# Nanobody mutations at an acidic, aromatic site on a Chitinophagaceae protein

A surface that mixes carboxylates with aromatic rings and glycines poses a chemical problem: a binder must cover nonpolar atoms without stranding charges or backbone groups away from water. The CarboxypepD_reg-like domain-containing protein from Chitinophagaceae presented such a site across its strands and adjoining loops. All structures and binding effects described here were computed, and none was measured experimentally.

Target sequence: MFNSIVLPLTICYTTMILAYQDISRYLPVEVQGTVLDAQSRKPVEGLHVFTAKGEEEGFTDAKGQFHFTSWQQLPLQVTVQQPDGKTKQVKVAATPIRLTILFP

Starting nanobody: QVQLQESGGGLVQAGGSLRLSCAASERNDDIKFTGWFRQGPGKEREFAAAINWSDGSTYYADSVKGRFTISRDNDKNTVYLQMNSLKPDDTAVYYCAAVTINNVLAFQRERFLKYWGQGTQVTVSS

Modelled complex:
């Protein structure tokens, strides 16, 4: 009699443990850094920075800084894009990801 | 802290017009875009319109282009949405929002918006 009640709860608990372990294999990485103008070396504000446009993205602030999360495995391709469409891509192979990008 | 207050919502017949206002509680030079989102019954909230404070550039969702006009009054820290040729499908809660990032794509992505109003109901009867 007790075995019949315990079995459904054990299956539910095991299923939750397996789902948790599956999620932990894809822990996110933080993508952060600063974008500077290649000539003046001043911070560049308002640039779109992404590893997956629309999903894994940020924008540079007044100090040229950006910070967002990526769930992709390394290596990551980080794209910087200005409003007129000009882009630069940087490949990142290791954590921690703290970039200094000269743009263009 | 900046607070956004919408006004001008209400009930209107199809083909009619309404003008929404969004007043900011104080001037904040960090705000780069102010604009509007809307959420219809049973629908996801969607971008409607935005204006750049620095150069006055305007941006519209395809569903409202040619019918809605966004404008600003710098002296009053206020943004207006003139809504003409209203349709029953325009029935929604309209939210004013603002972003401190100087890129319109940041305005169009809700998670980057810094300030939100509480919303004003617009109902368009058939």
């Amino acid at each position: 009699m007790f075995n019949s009640i315990v079995l459904p709860l054990t299956i539910c608990y095991t299923t939750m443990i397996l789902a948790y372990q599956d999620i932990s294999r894809y822990l996110p990485v933080e993508v952060q850094g600063t974008v500077l103008d290649a000539q003046s070396r001043k911070p560049v504000e308002g640039l779109h920075v992404f590893t997956a446009k629309g999903e894994e993205e940020g924008f540079t602030d007044a100090k040229g800084q950006f910070h967002f999360t990526s769930w992709q495995q390394l290596p990551l391709q980080v794209t910087v894009q200005q409003p007129d469409g000009k882009t630069k891509q940087v490949k990142v192979a290791a954590t921690p990801i703290r970039l200094t990008i000269l743009f263009p | 802290q900046v607070q956004l207050q919408e006004s001008g919502g209400g009930l209107v017949q199809a083909g009619g017009s309404l003008r929404l206002s969004c007043a900011a509680s104080e001037r904040n030079d960090d705000i780069k875009f102010t604009g509007w989102f809307r959420q219809g019954p049973g629908k996801e909230r969607e971008f409607a319109a935005a204006i750049n404070w620095s150069d006055g550039s305007t941006y519209y969702a395809d569903s409202v282009k040619g019918r809605f006009t966004i404008s600003r009054d710098n002296d009053k820290n206020t943004v207006y949405l003139q809504m003409n040729s209203l349709k029953p499908d325009d029935t929604a809660v309209y939210y004013c929002a603002a972003v401190t990032i100087n890129n319109v794509l940041a305005f169009q992505r809700e998670r980057f918006l810094k300030y939100w109003g509480q919303g004003t109901q617009v109902t368009v009867s058939s």

In the starting model, the nanobody's CDR3 loop gathered Ile101, Asn103, Leu105, Ala106 and Phe112 around target Phe59, while its Arg109 and Arg111 formed salt bridges with target Glu57. Each mutant was made from, and compared with, the running best, initially this starting nanobody.

## CDR3 and CDR1 at the target face

A106Y/R109G, in CDR3, was predicted to weaken binding. Ala106 had rested against target Phe59, and Arg109 had paired with target Glu57; the mutant could not be placed reliably. Tyrosine may have crowded the ring, while glycine could supply no salt bridge.

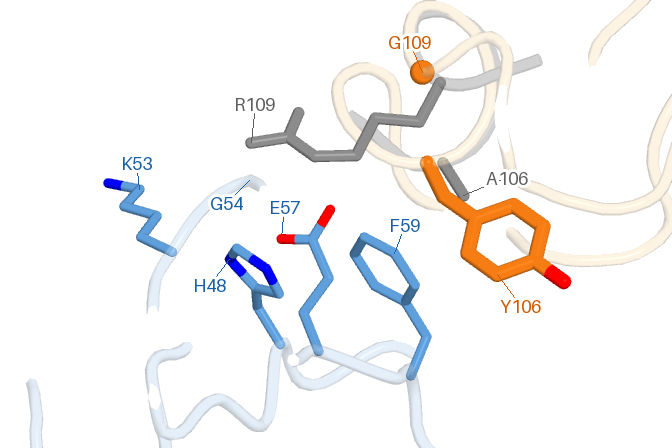
A106Y/R109G overlaid on the earlier pose near target Glu57 and Phe59, with old side chains gray, new ones orange and target residues blue. Each close-up shows one of several predicted models, with close polar atoms joined by dashes; the description keeps to bonds found in a majority of the models.

For N103F/R111L/F112Y, the predicted effect was strongly negative. Asn103 and Arg111 had hydrogen-bonded to the target backbone at Gly46 and Gly54, respectively, and Phe112 had lain along target Glu57, Gly58 and Phe59. No dependable complex emerged. Losing polar side chains and a positive charge was a plausible cause, although the added tyrosine hydroxyl could also have contributed.

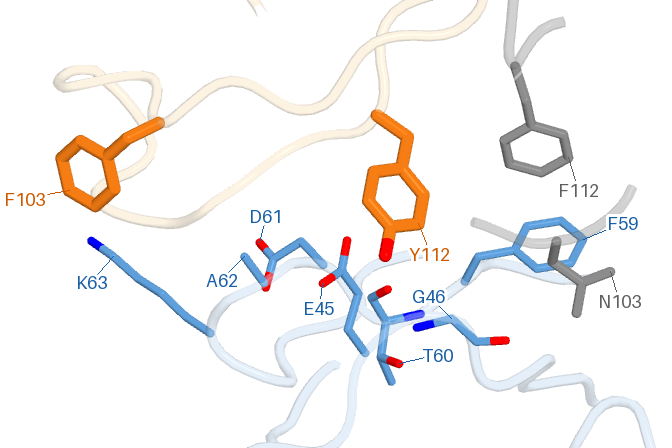
N103F and F112Y on the earlier pose, near target Gly46 and Phe59.

L105G/A106V scored below the running best. Leu105 had spanned target His48 and Phe59, with Ala106 alongside. The mutant's placement was uncertain, but glycine presumably left those rings less covered and loosened CDR3, and branched valine may have fitted poorly.

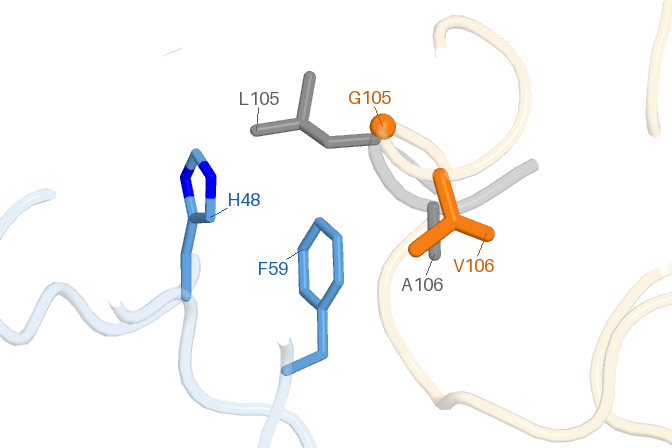
L105G/A106V on the earlier pose, beside target His48 and Phe59.

In CDR1, K32Y/F33A was predicted to be severely damaging. Lys32 had only grazed target Glu45, Phe33 had made no lasting target contact, and the mutant had no reliable pose. These contacts did not explain so large an effect; Phe33 might have supported the nanobody's own loops.

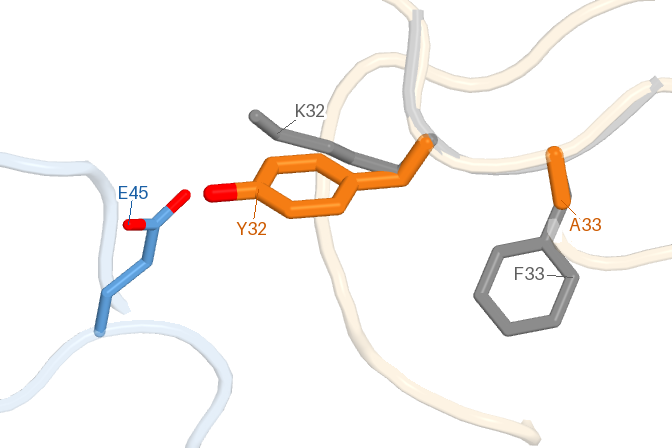
K32Y/F33A on the earlier pose, with target Glu45.

Back in CDR3, I101V/R109L had a negative predicted effect, so the starting nanobody remained the running best. Valine shortened a side chain that had touched target Phe59, and leucine removed a charge that had paired with target Glu57. Either loss could have mattered, and the new geometry was unresolved.

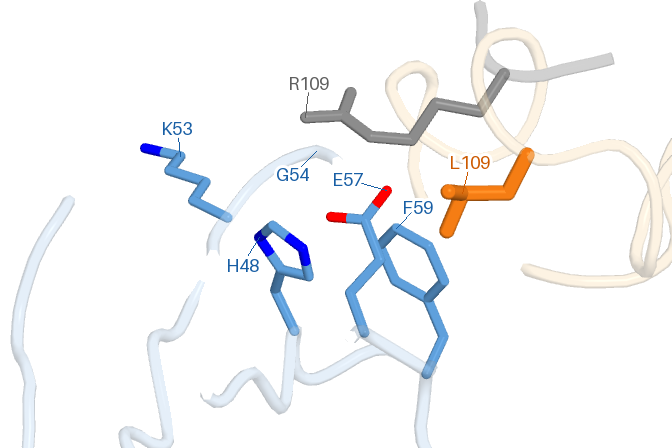
R109L on the earlier pose, near target Lys53, Gly54 and Glu57.

## CDR2 and the body of CDR3

N52R/V104I was predicted to strengthen binding greatly and became the running best. Neither position 52 in CDR2 nor 104 in CDR3 touched the target steadily, before or after. Binder Arg111 even lost its hydrogen bond to target Gly54 and its packing against target Glu57, though not the salt bridge. The contacts thus left the gain unexplained. Longer-range attraction between arginine and the acidic site, or a better-supported loop, remained possible.

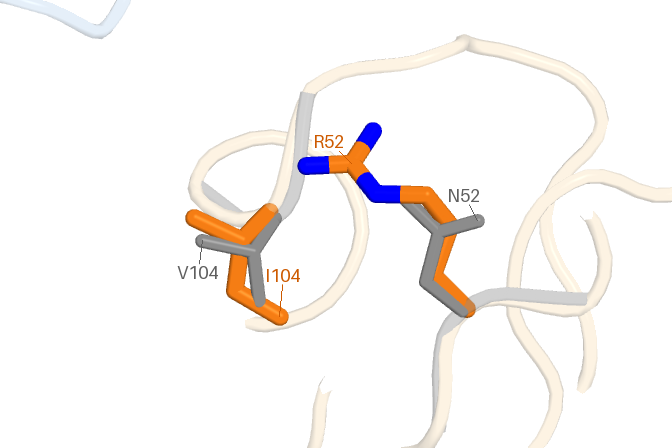
N52R/V104I, with no target residue near enough to draw.

N103F/L105M/R109H scored far below this running best. The replaced residues had supplied the hydrogen bond to target Gly46, cover for target His48 and Phe59, and a salt bridge to target Glu57. No trustworthy pose was obtained, perhaps because a phenylalanine side chain cannot make that hydrogen bond and histidine is mostly uncharged at neutral pH.

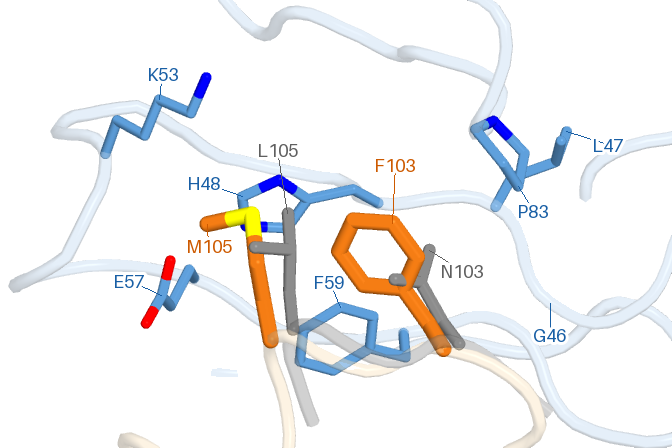
N103F and L105M on the earlier pose, near target Gly46, His48 and Phe59.

With I101M/N102S/F112M, binding was predicted to weaken sharply. Ile101 and Phe112 had both met target Phe59, whereas Asn102 had merely brushed target Gly46. The new contacts could not be established, but flexible methionines may have substituted poorly for a branched side chain and a flat ring.

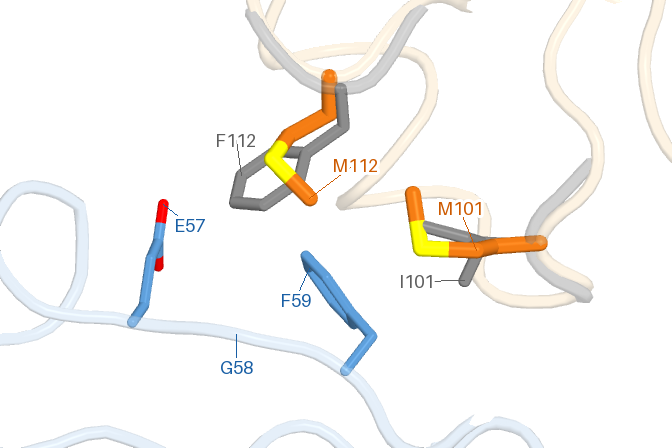
I101M and F112M on the earlier pose, along target Glu57, Gly58 and Phe59.

N102S/A106V was predicted to be highly damaging. It altered the marginal contact with target Gly46 and the alanine lying against target Phe59, and yielded no convincing complex. Limited room at position 106 would fit all the tyrosine and valine results, although neither mutation was tested alone.

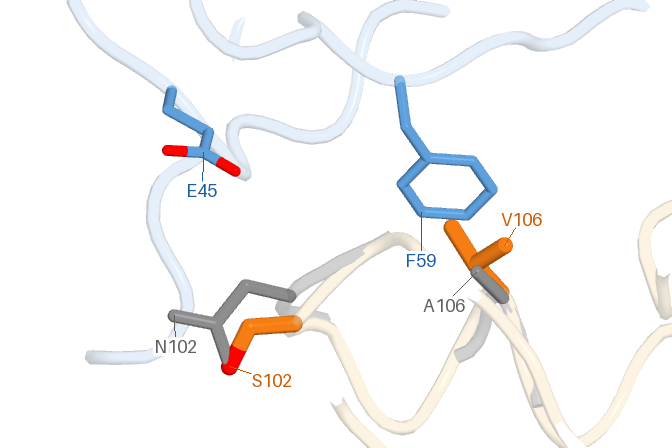
N102S/A106V on the earlier pose, with target Glu45 and Phe59.

## CDR1 and binder position 101

The predicted effect of N28D/D30S/I101L was positive, and all three mutations were carried forward. Leu101 lay against target Phe59 as isoleucine had, while CDR1 positions 28 and 30 still made no persistent target contact. Elsewhere, binder Asn102 gained packing against target Glu45, and binder Arg111 recovered its hydrogen bond to target Gly54. Moving the branch point at position 101 may have let CDR3 settle, but the CDR1 mutations could have shared the credit.

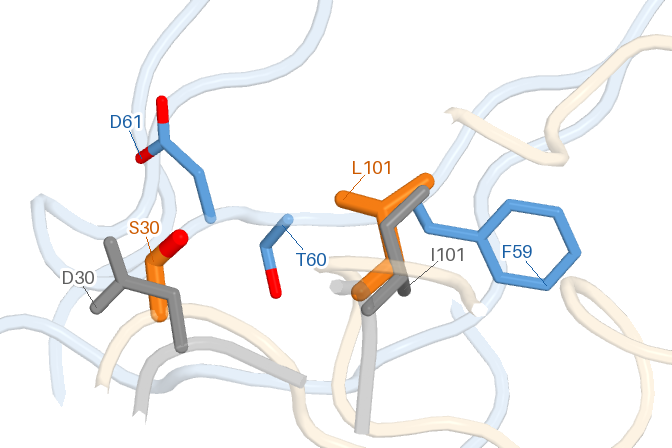
I101L and D30S, with target Phe59, Thr60 and Asp61.

K32R/L101F scored far below the updated running best. By then, Lys32 formed a salt bridge with target Glu45, and Leu101 adjoined target Phe59. The mutant's orientation was unclear. Since arginine preserved the charge, its different shape or the bulk of phenylalanine seemed the likelier difficulty.

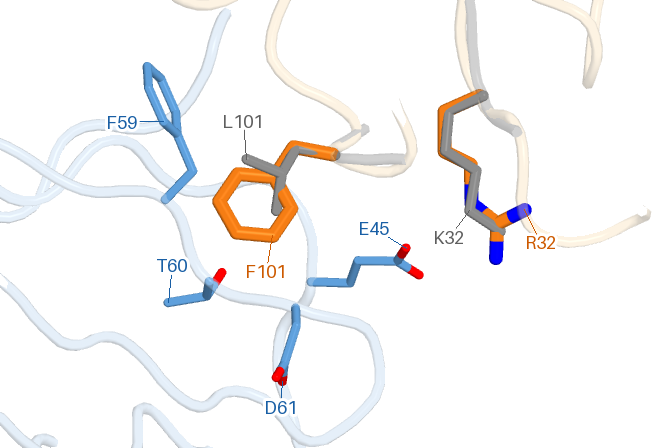
K32R/L101F on the earlier pose, near target Glu45, Phe59 and Asp61.

## CDR3 along target Glu57 to Phe59

A large loss of binding was predicted for R109K/F112V. Arg109 had both leaned on and paired with target Glu57, and Phe112 had covered the strand around target Gly58. Although no reliable pose showed it, valine was probably too short to replace the ring, and lysine may have mimicked the planar guanidinium group poorly despite its charge.

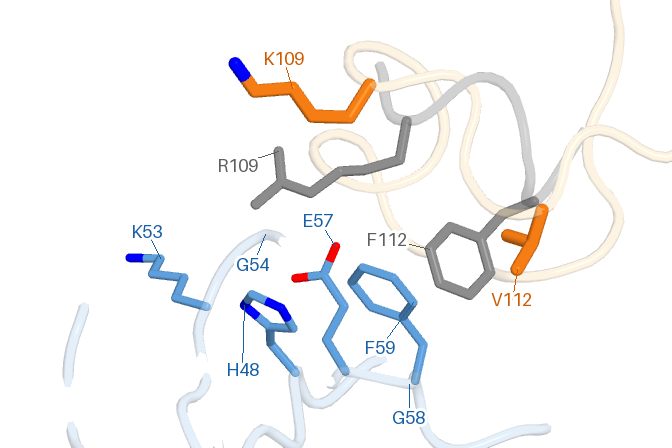
R109K/F112V on the earlier pose, by target Glu57, Gly58 and Phe59.

L101V/L105M/F112I was predicted to be very damaging. All three original side chains had touched target Phe59, and their replacements could not be positioned with confidence. Each remained nonpolar, suggesting that this patch required particular shapes as well as hydrophobicity.

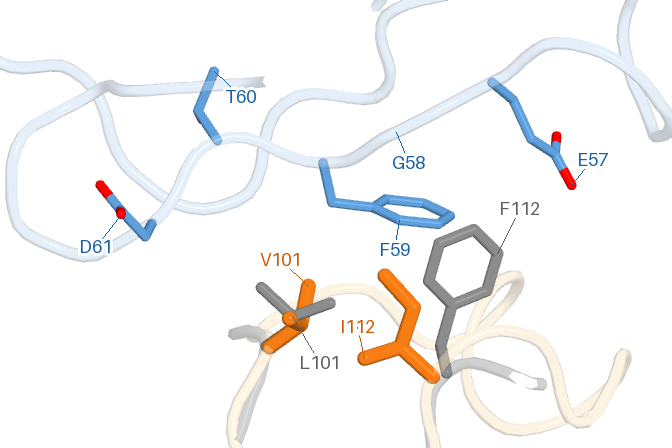
L101V and F112I on the earlier pose, along target Glu57 through Asp61.

R109H/F112G had a strongly negative predicted effect. It removed an arginine partner of target Glu57 together with the ring over target Gly58 and Phe59, leaving the complex ill-defined. Because the target's glycine has no side chain, the strand there probably offered a flat surface suited to phenylalanine.

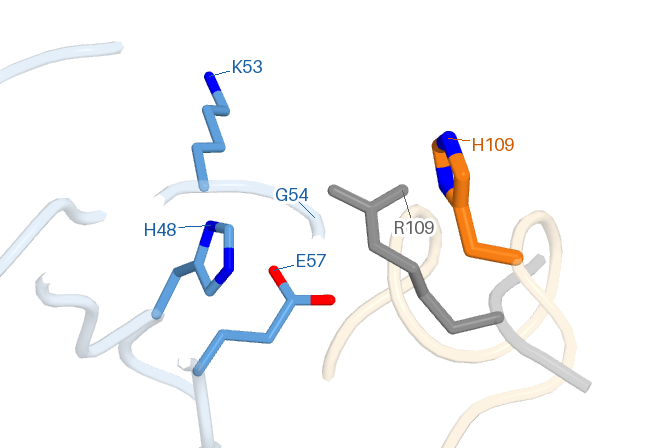
R109H on the earlier pose, near target His48, Lys53 and Glu57.

N103W/R109Y/F112V scored far below the running best. Asn103 had hydrogen-bonded to target Gly46 while nestling against it and target Phe59; Arg109 and Phe112 had flanked target Glu57. The mutant found no well-supported arrangement. Its new aromatic groups apparently did not make up for the lost amide, charge and phenyl ring.

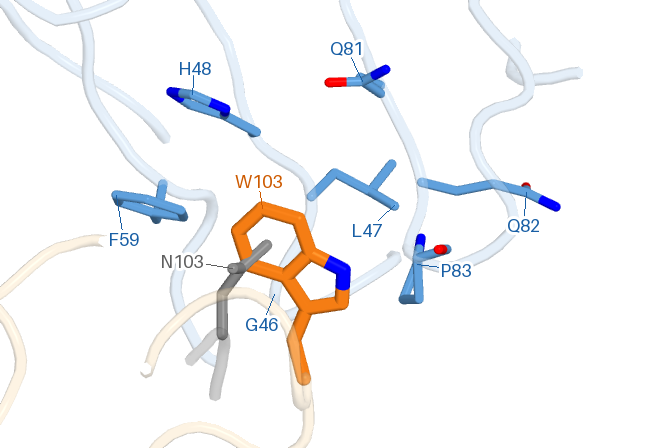
N103W, with target Gly46, His48, Phe59 and Pro83.

E110P/L113A was predicted to be advantageous and became the running best. Neither CDR3 position contacted the target steadily in either form, so direct contacts offered no explanation. Proline may have stiffened the backbone between binder Arg109 and Arg111, and removing glutamate may have eased repulsion from the acidic site. The contribution of Ala113 could not be separated.

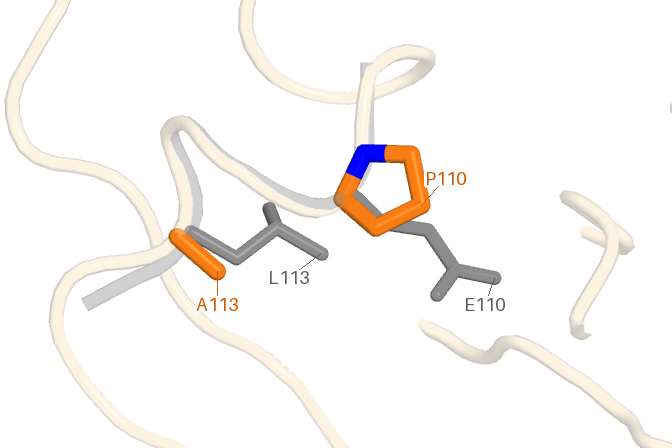
E110P/L113A, with no target residue close enough to appear.

## The interface as a whole

The best design carried N28D/D30S/N52R/I101L/V104I/E110P/L113A. It scored far above the starting nanobody, and its interface was predicted with confidence.

Final sequence: QVQLQESGGGLVQAGGSLRLSCAASERDDSIKFTGWFRQGPGKEREFAAAIRWSDGSTYYADSVKGRFTISRDNDKNTVYLQMNSLKPDDTAVYYCAAVTLNNILAFQRPRFAKYWGQGTQVTVSS

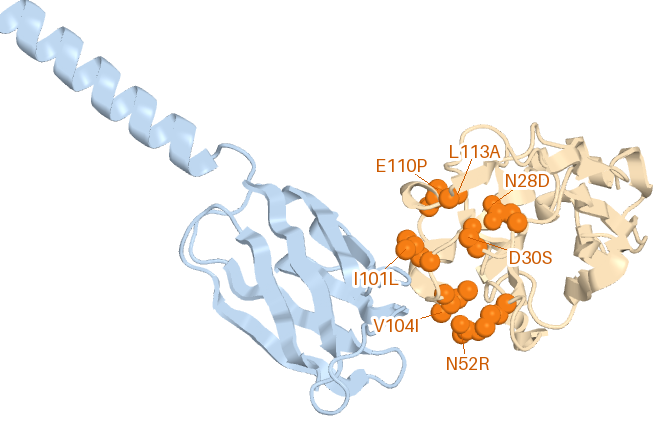
The final complex, with the target pale blue, the binder pale orange and side chains that differ from the start as orange spheres.

The predictions favored a CDR3 that surrounded target Phe59 with closely fitted nonpolar side chains: leucine at 101, also reaching target Asp61; leucine at 105, also covering target His48; small alanine at 106; and phenylalanine at 112, along the strand. Around this patch, they favored asparagine at 103 for the backbone of target Gly46, and arginines at 109 and 111 for target Glu57, with the latter also bonding to the backbone of target Gly54. Binder Asn102 rested against target Glu45.

Mutants that removed these polar groups, enlarged Ala106, replaced Phe112 or altered binder Lys32 and Phe33 were disfavored, although mutations always came in combination and individual requirements remained inferences. Overall, the predictions favored preserving the size and chemistry of the contacting side chains while varying selected loop positions outside direct contact.